A helical minibinder against the ribonuclease VapC

The surface that this binder covers on the bacterial ribonuclease VapC is mostly the exposed side of a helix, with valine and leucine side chains toward one end and a cluster of acidic residues toward the other. The preceding loop and a neighboring helix complete the site. Nothing here is measured in a laboratory: both the structures and the effects of the swaps are computed.

The target sequence is: MKYLLDTNVLVDYLRKNVRINEDVLESGAGISILTQGELYYGAFKSKAPEVNLVLIDDMISEYGFPVIDIDDKAVLEYARVKANLEEKGKRLEDLDLLIAASALSIKLTLVTRNVKHFERIKGLKLLRV

The starting binder, 88 residues long, is: RRREIRRQFRDILREFLENGDEEEFTPNTGRFARAFSTLVNRYVRAPSSEERREIRREMQELLDEYRGEAPELRRRFREFVEDLEEND

Computed backbone of the complex, before any changes:
Amino acid sequence: MKYLLDTNVLVDYLRKNVRINEDVLESGAGISILTQGELYYGAFKSKAPEVNLVLIDDMISEYGFPVIDIDDKAVLEYARVKANLEEKGKRLEDLDLLIAASALSIKLTLVTRNVKHFERIKGLKLLRV
Amino acid sequence: RRREIRRQFRDILREFLENGDEEEFTPNTGRFARAFSTLVNRYVRAPSSEERREIRREMQELLDEYRGEAPELRRRFREFVEDLEEND
């Protein structure tokens, strides 16, 4: 497994039917459990939560995305990155930090539409879509 | 084939969410959609025509179970099952 898909990549797929790059899928792609949580949060804010949940679950099942838990290694990376950014007067939301730390902890490339958002994190590999 | 059937199912859900009657946006409609999604997943994984035919029958039974619920979504799912029958 080589890639971690960011939330907005999956939102674009679900809402705009924008296909996920085949080379990314063939090389192995997963999602953070936090990204799954963000998708579910979006469903519960919608007019039809239960139908949106089915759509989300169908996508995960079709692609067979591994859902990656937040473990002790990811938490350690999160703490290190957060402290480093704060020393430089920079801040990022904790959900984004945890997703990035997950990618760092297991050496995955984060696939995102917003490279500028994550480029401040030293050592994080990024693939812009 | 498998991808086309699943794509057709997702298109039904997406269009329902975008253009459907908001009065059908209920928890019971969600239970209906989830039960149907489970059958679609079994259908695309079925190893034989006999098993696919049995699953289509289960789909029809599910449509009957939800008669009077989510009539627009139910209609689209019924058309989906009819297409499966014609192409199998």
């Amino acid at each position: 497994m080589k890639y971690l898909l960011d939330t907005n990549v999956l939102v674009d797929y679900l809402r705009k039917n924008v296909r996920i790059n085949e080379d990314v899928l063939e090389s192995g792609a997963g999602i953070s459990i936090l990204t799954q949580g963000e998708l579910y949060y979006g469903a519960f804010k919608s007019k039809a939560p239960e139908v949106n949940l089915v759509l989300i679950d169908d996508m995960i099942s079709e692609y067979g995305f591994p859902v990656i838990d937040i473990d002790d290694k990811a938490v350690l990376e999160y703490a290190r990155v957060k402290a480093n950014l704060e020393e430089k007067g920079k801040r990022l939301e904790d959900l984004d930090l945890l997703i990035a730390a997950s990618a760092l902890s297991i050496k995955l490339t984060l696939v995102t539409r917003n490279v500028k958002h994550f480029e401040r994190i030293k050592g994080l590999k990024l693939l812009r879509v | 084939r498998r991808r086309e059937i699943r794509r057709q199912f997702r298109d039904i859900l997406r269009e329902f969410l975008e253009n459907g009657d908001e009065e059908e946006f209920t928890p019971n409609t969600g239970r209906f959609a989830r039960a149907f999604s489970t059958l679609v997943n079994r259908y695309v994984r079925a190893p034989s025509s006999e098993e696919r035919r049995e699953i289509r029958r289960e789909m029809q039974e599910l449509l009957d179970e939800y008669r009077g619920e989510a009539p627009e979504l139910r209609r689209r799912f019924r058309e989906f099952v009819e297409d499966l029958e014609e192409n199998d």

The binder's first helix lies along the site. Its Arg6 and Arg10 form salt bridges with target Asp58, and Arg10 also pairs with target Glu62 and hydrogen bonds to target Tyr13. Further along, binder Leu13, Phe16 and Leu17 gather around target Val51. A binder loop brings Glu22 and Phe25 to target Lys47, and Arg34, on the binder's second helix, reaches target Val54 and Asp57. Each design below is made from the best design so far and compared with it.

Phe16Leu + Leu17Thr + Pro27Met is predicted to weaken binding. Binder Phe16 and Leu17 cover target Val51 before the swaps, while Pro27 only grazes target Glu50. The new design cannot be placed reliably, so its contacts are unknown. A smaller side chain at 16 and a short, polar one at 17 may leave the valine less well covered.

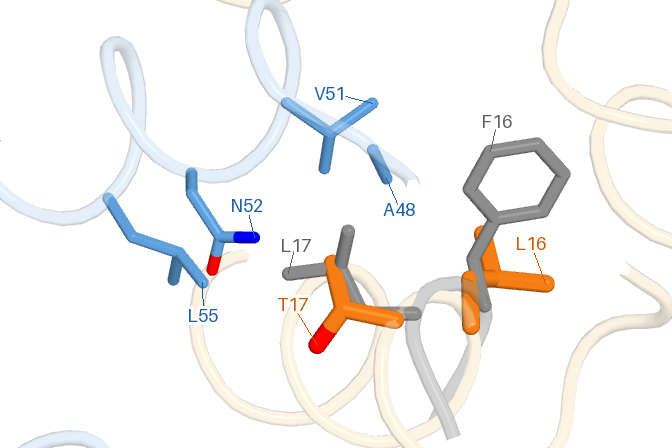
Leu17Thr and Phe16Leu are shown with old side chains in gray, new ones in orange, and target Ala48, Val51, Asn52 and Leu55 in blue. Throughout, dashed lines are the polar contacts of just the one model drawn; the text counts only contacts that most of the models share.

With Arg10Lys + Arg34Met, predicted affinity falls. The original arginines pair with target Asp57, Asp58 and Glu62 between them, and no dependable arrangement emerges for their replacements. Lysine keeps the charge but offers fewer hydrogen bonds, and methionine is neutral. Either change could matter, and the starting binder remains the best design so far.

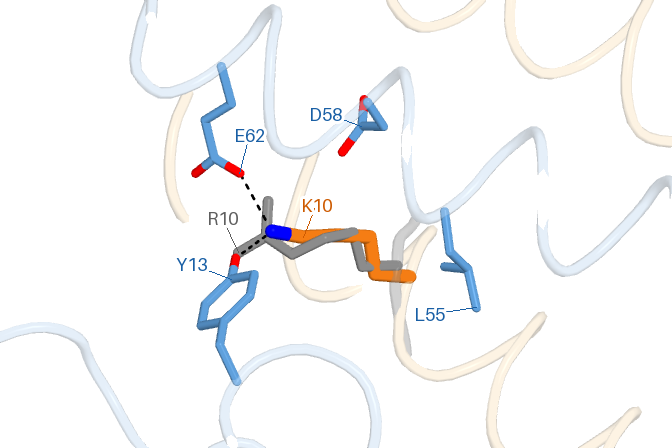
Arg10Lys is shown with target Tyr13, Leu55, Asp58 and Glu62.

The Arg6Phe + Ser37Phe design is predicted to bind much more tightly. Binder position 6 gives up its polar bonds to target Asp58 and lays a ring against Asp58, Ser61 and Glu62. On the second helix, where Ser37 scarcely reaches the target, Phe37 covers target Val54, Asp57 and Asp58. Binder Arg3 also settles against target Glu62 and Tyr63, although Arg10 loses its salt bridge to Asp58. Acidic side chains have carbon atoms that a ring can cover, and this burial plausibly outweighs the lost ion pairs. Both swaps are carried forward, with their separate shares unknown.

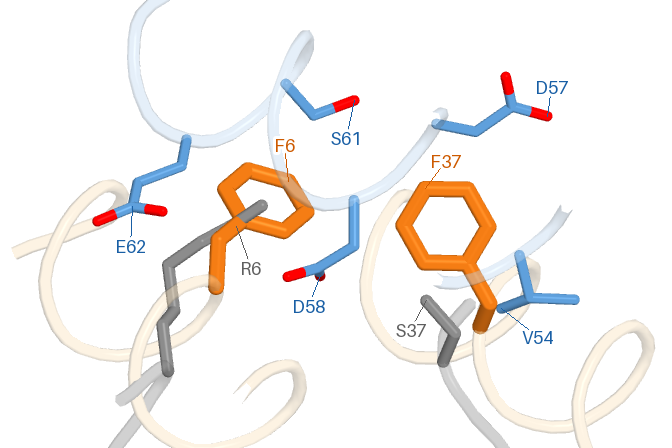
Arg6Phe and Ser37Phe appear beside target Val54, Asp57, Asp58, Ser61 and Glu62.

For Phe6Tyr + Arg10Lys + Leu13Met, computed binding goes down sharply. Each of these first-helix positions loses a target partner: Tyr6 no longer rests on Asp58, Lys10 keeps the hydrogen bond to Tyr13 but drops the salt bridge to Glu62, and Met13 misses Val54. The losses together suggest a looser fit along the helix.

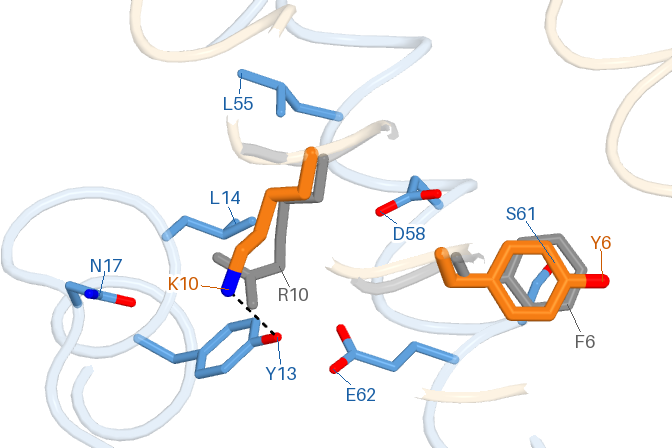
Arg10Lys and Phe6Tyr are drawn with target residues including Tyr13, Leu55, Asp58, Ser61 and Glu62.

Arg10Asp + Gly30Lys + Arg34Lys is computed to be strongly unfavorable. The resulting complex is too uncertain to yield contacts. Binder Arg10 pairs with target Glu62 and lies close to Asp58, so an aspartate there would probably be repelled. Lys30 may also crowd target Glu50, Val51 and Val54, which the glycine just brushes, while Lys34 may not preserve the salt bridge to target Asp57.

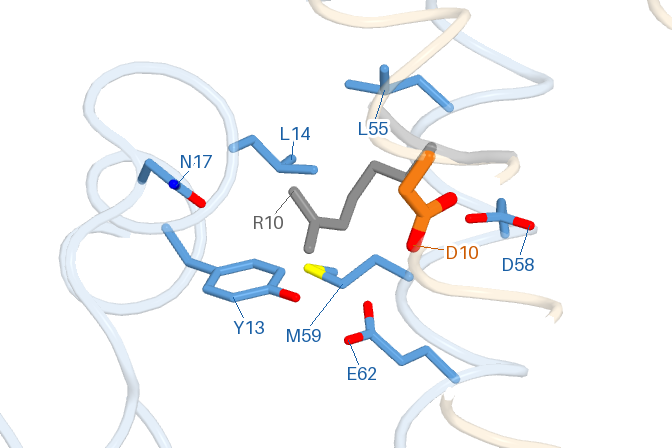
Arg10Asp is laid onto the earlier design's pose, near target Tyr13, Leu55, Asp58 and Glu62.

With Phe6Arg + Phe37Arg + Glu85Phe, predicted affinity falls steeply. Both binder rings flanking target Asp58 are removed, and the binder has no clear placement afterward. Its Glu85, on the fourth helix, has no lasting target contact to lose. Although arginines look like natural partners for an acidic patch, the result suggests that their charge cannot replace the packing of the rings.

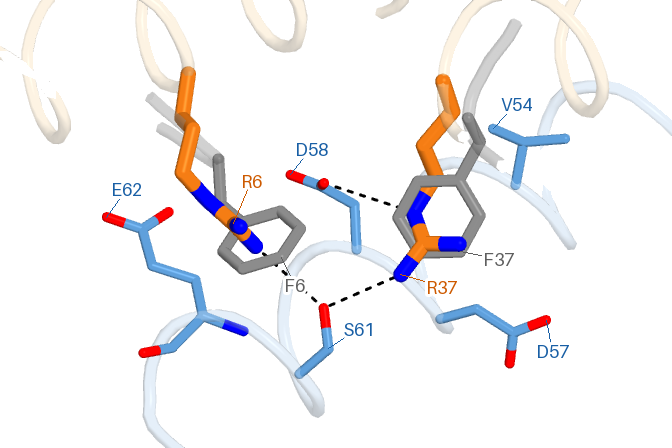
Phe37Arg and Phe6Arg are shown with target Val54, Asp57, Asp58, Ser61 and Glu62.

Arg10Lys + Arg34His leaves computed binding about the same. Binder Lys10 still lies against target Tyr13 and Leu55 and keeps a backbone hydrogen bond with Asp58, and His34 stays on target Val54. The salt bridges to target Glu62 and Asp57 disappear, as does the hydrogen bond to Tyr13, so these seem dispensable in this setting. Lys10 alone is therefore unlikely to explain the earlier drop with Tyr6 and Met13. Neither swap is kept.

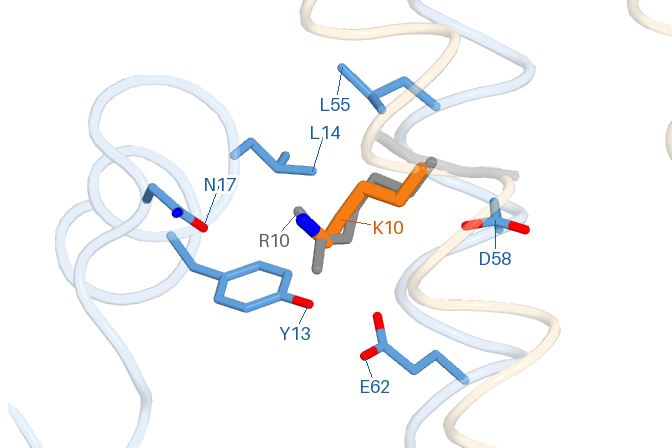
Arg10Lys appears with target Tyr13, Leu14, Asn17, Leu55, Asp58 and Glu62.

The Arg2Tyr + Leu13Phe + Phe16Leu design is predicted to bind much more weakly. Binder Leu13 spans target Val51, Val54 and Leu55, whereas Phe13 meets only the valines. Leu16 loses the contact that Phe16 makes with target Val51, and binder position 2 stays out of the interface. Exchanging the places of a ring and a leucine preserves hydrophobic character, so shape is the likelier problem.

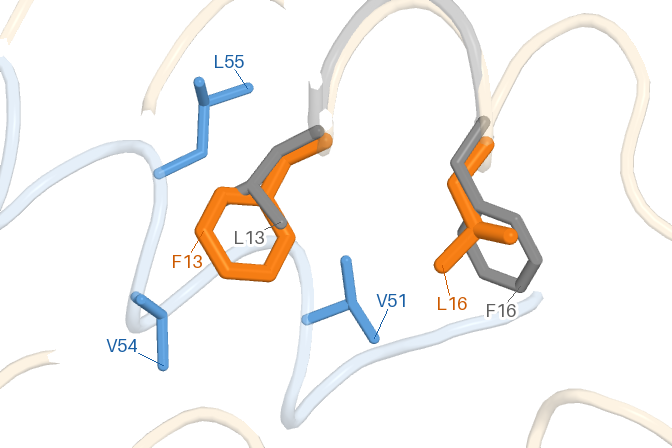
Leu13Phe and Phe16Leu are drawn beside target Val51, Val54 and Leu55.

Leu13Ile + Phe25Leu is computed to be unfavorable. Isoleucine branches closer to the backbone than leucine, and at binder position 13 it holds target Val54 and Leu55 but loses Val51. In the binder's loop, Leu25 keeps the contact with target Ala48, while Glu22 stops resting against target Lys47. Poorer coverage of Val51 is a plausible cause, though the loop may contribute.

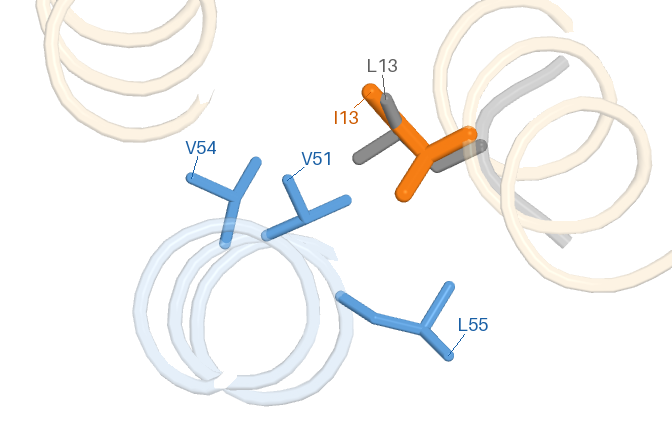
Leu13Ile is shown with target Val51, Val54 and Leu55.

With Arg14Gln + Phe36Met + Ser49Arg, predicted affinity rises. Binder Arg14 only skims the target in the best design so far, but the shorter, neutral Gln14 hydrogen bonds to the backbone of target Leu14 and lies against Leu55. Binder positions 36 and 49 have no persistent target contact before or after. Glutamine offers the most visible explanation, although it is not tested alone, and all three swaps are kept.

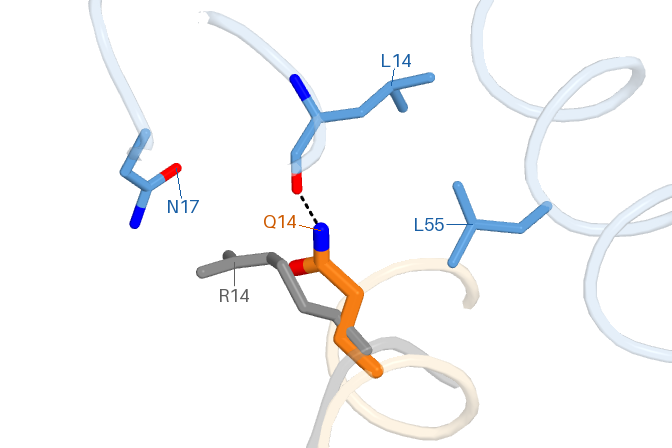
Arg14Gln appears beside target Leu14, Asn17 and Leu55.

Arg1Ser + Ala33Val + Arg74Lys is predicted to strengthen binding. On the binder's second helix, Ala33 hardly reaches target Val51 and Val54, whereas Val33 sits against both. Its extra methyl groups may fill a gap beside this nonpolar patch. Binder Arg10 also regains its salt bridge to target Asp58, and Leu17 loses touch with target Asn52. Positions 1 and 74 stay out of the interface, and the three swaps go forward together.

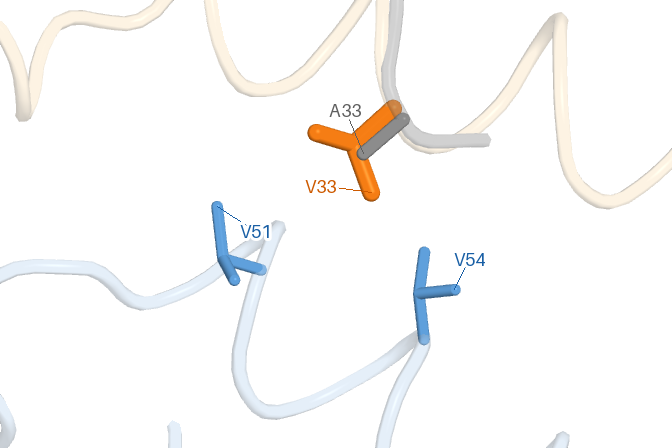
Ala33Val is drawn with target Val51 and Val54.

For Asp11Glu + Pro27Glu + Pro71Ala, computed binding goes up. None of these binder residues holds a target contact, in old or new form, so direct contacts do not explain the gain. Elsewhere, binder Phe9 meets target Asp58, Leu17 returns to target Asn52, and Arg10 exchanges its salt bridge with Asp58 for a backbone hydrogen bond. Removing prolines from the second and fourth helices may adjust how the fold sits. All three swaps are retained.

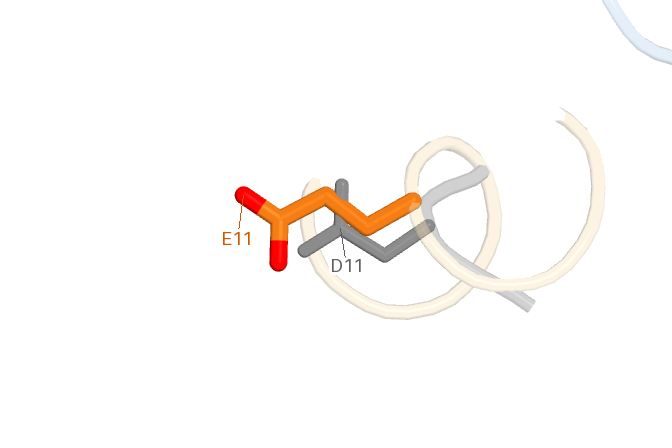
Asp11Glu is shown with no target residue near enough to draw.

Pro47Glu + Glu61Arg + Arg67Glu makes essentially no difference to predicted affinity. These positions lie in the binder's loops and third helix, and none engages the target before or after. Rearranging charge away from the interface appears to matter little here, and the swaps are set aside.

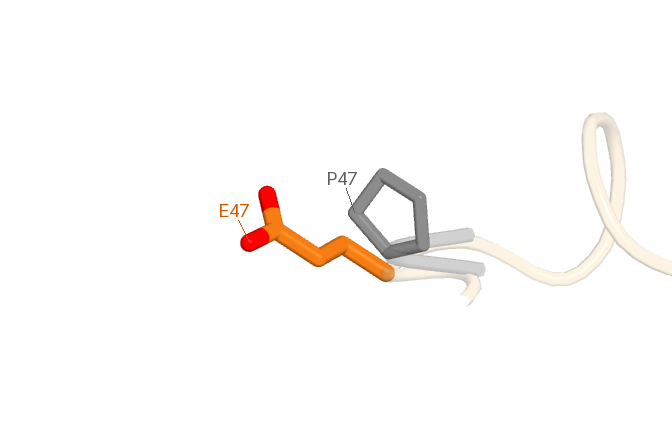
Pro47Glu is shown without target residues, as none lies close by.

Arg10Ala + Arg34Lys is predicted to weaken binding greatly. Binder Ala10 loses the arginine's hold on target Tyr13 and Glu62 and only brushes Leu55 and Asp58. Binder Arg34 by now pairs with both target Glu50 and Asp57, but Lys34 forms neither salt bridge and hardly reaches Val54. The tolerated Lys10 and His34 pair also loses salt bridges yet keeps its packing, which suggests that lost packing is the more serious cost.

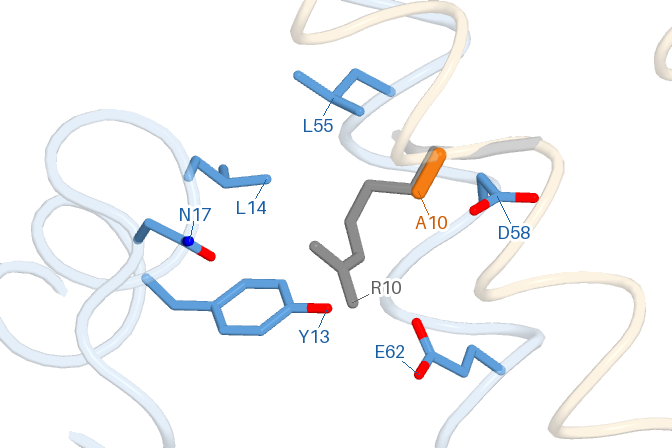
Arg10Ala appears with target residues including Tyr13, Leu55, Asp58 and Glu62.

The Leu13Ile + Gln14Arg + Leu17Met design is predicted to bind far more weakly. Binder Ile13 now touches only target Leu55, losing both valines. Arg14 gives up the hydrogen bond to the backbone of target Leu14, and Met17 keeps target Val51 while shifting from Asn52 to Ala48. The losses at 13 and 14 agree with earlier comparisons and probably add together.

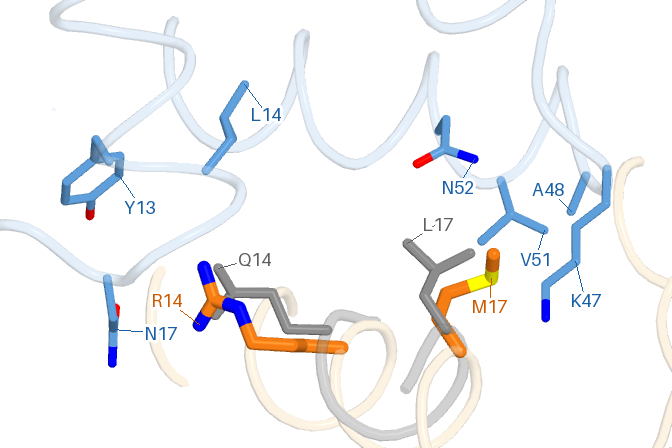
Leu17Met and Gln14Arg are drawn with target residues including Leu14, Asn17, Ala48, Val51 and Asn52.

With Arg3Met + Leu17Gln + Phe37His, computed binding goes down a long way. Binder Gln17 forms hydrogen bonds with target Lys47 and Asn52 but leaves Val51. His37 hydrogen bonds to target Asp58 but loses Asp57, and Met3 loses target Tyr63. Binder Phe6 and Phe9 also come away from Asp58. New hydrogen bonds, which must compete with water, apparently do not repay the packing given up.

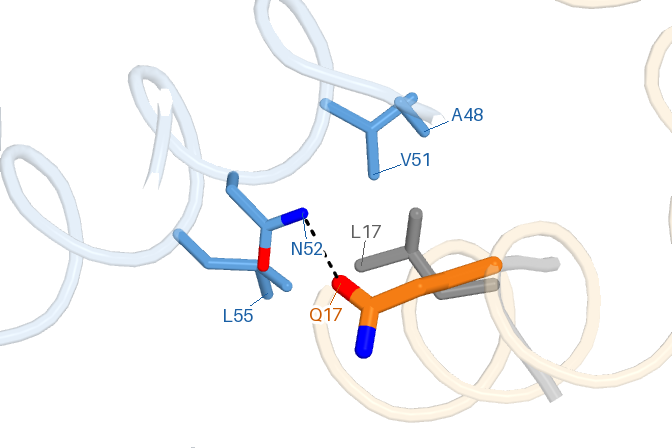
Leu17Gln is shown beside target Ala48, Val51, Asn52 and Leu55.

Phe9Asp + Leu13Phe + Phe25Met is computed to be highly unfavorable. Where binder Phe9 rests on target Asp58, Asp9 puts one negative charge next to another. Phe13 loses target Val51, Met25 loses target Lys47, and binder Gln14 no longer bonds to the target backbone. Repulsion probably compounds the poorer fit.

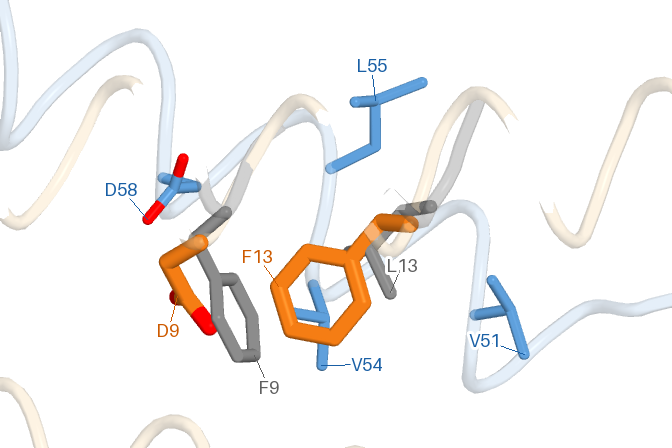
Leu13Phe and Phe9Asp appear with target Val51, Val54, Leu55 and Asp58.

For Leu13Met + Val33Ala + Phe37Leu, predicted affinity falls. Binder Met13 loses target Leu55 and Ala33 loses target Val51, while Leu37 reaches the same residues as the ring it replaces. Binder Glu27 also comes close to the like charge of target Glu50. All three side chains remain nonpolar, so thinner coverage of the hydrophobic patch is a reasonable reading.

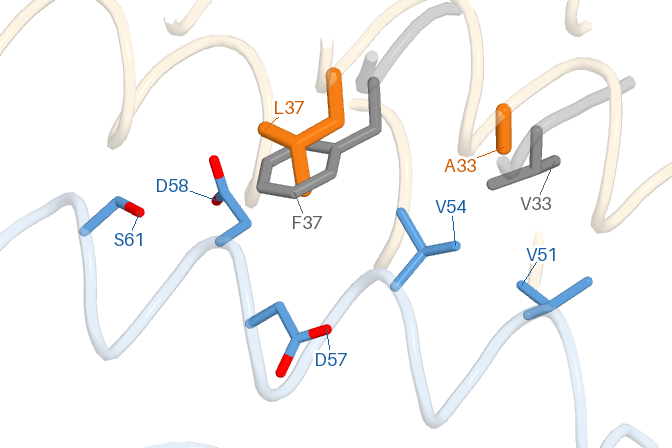
Phe37Leu and Val33Ala are drawn with target Val51, Val54, Asp57, Asp58 and Ser61.

Arg3Thr + Leu17Phe + Val33Arg is predicted to weaken binding severely. No trustworthy placement results, so only the old contacts offer clues. Binder Leu17 and Val33 both adjoin target Val51, where a larger ring and a long, charged side chain may not fit. Thr3 may also be too short to reach target Glu62 and Tyr63. The swaps are not kept.

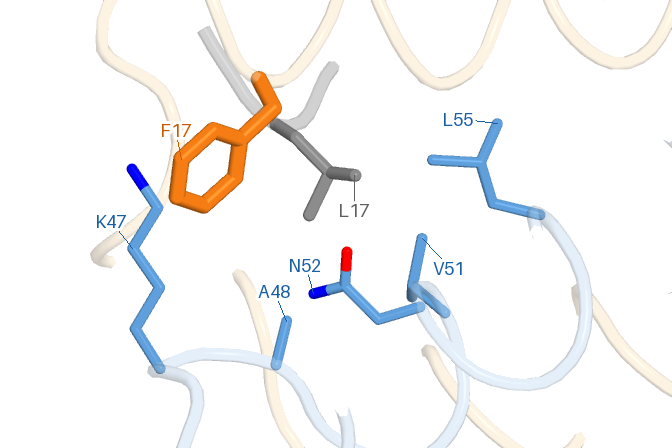
Leu17Phe is laid onto the earlier design's pose, with target Lys47, Ala48, Val51, Asn52 and Leu55.

The best design overall carries Arg1Ser + Arg6Phe + Asp11Glu + Arg14Gln + Pro27Glu + Ala33Val + Phe36Met + Ser37Phe + Ser49Arg + Pro71Ala + Arg74Lys. It is predicted to bind much more tightly than the starting binder, and its interface is modelled with confidence.

Its sequence is: SRREIFRQFREILQEFLENGDEEEFTENTGRFVRAMFTLVNRYVRAPSREERREIRREMQELLDEYRGEAAELKRRFREFVEDLEEND

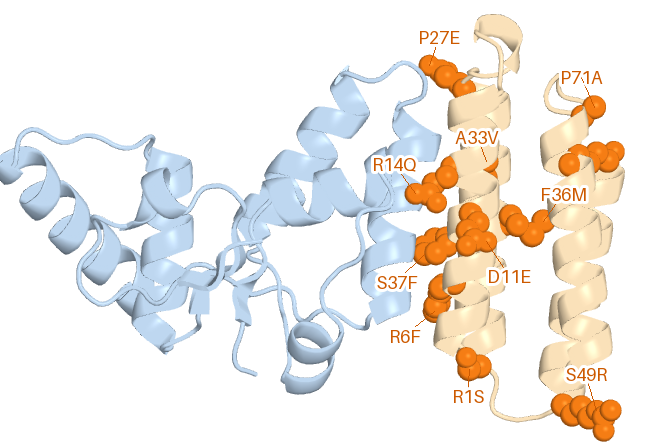
The whole final complex shows the target in pale blue and the binder in pale orange, with side chains that differ from the start as orange spheres.

On this target, the predictions favor closely fitted nonpolar side chains around Val51, Val54 and Leu55, supplied by binder Leu13, Phe16, Leu17 and Val33. Shape appears to count, since every design that replaces Leu13 has lower predicted affinity, even with another hydrophobic residue there. Over the target's acidic stretch from Asp57 to Glu62, the predictions also favor packing, with phenylalanines at binder positions 6, 9 and 37.

Around this core, they favor a long, positive side chain at binder position 10, a residue at 34 that stays against target Val54, and a glutamine at 14 that bonds to the target backbone. Binder Arg3 and Phe25 cover the two ends of the site. They disfavor aspartate at binder position 9 or 10, arginine in place of Phe6, Phe37 or Val33, and polar residues at 17. Because the swaps come in groups, each preference is an inference, but together they favor keeping the target helix well covered over adding charges or hydrogen bonds at the expense of that cover.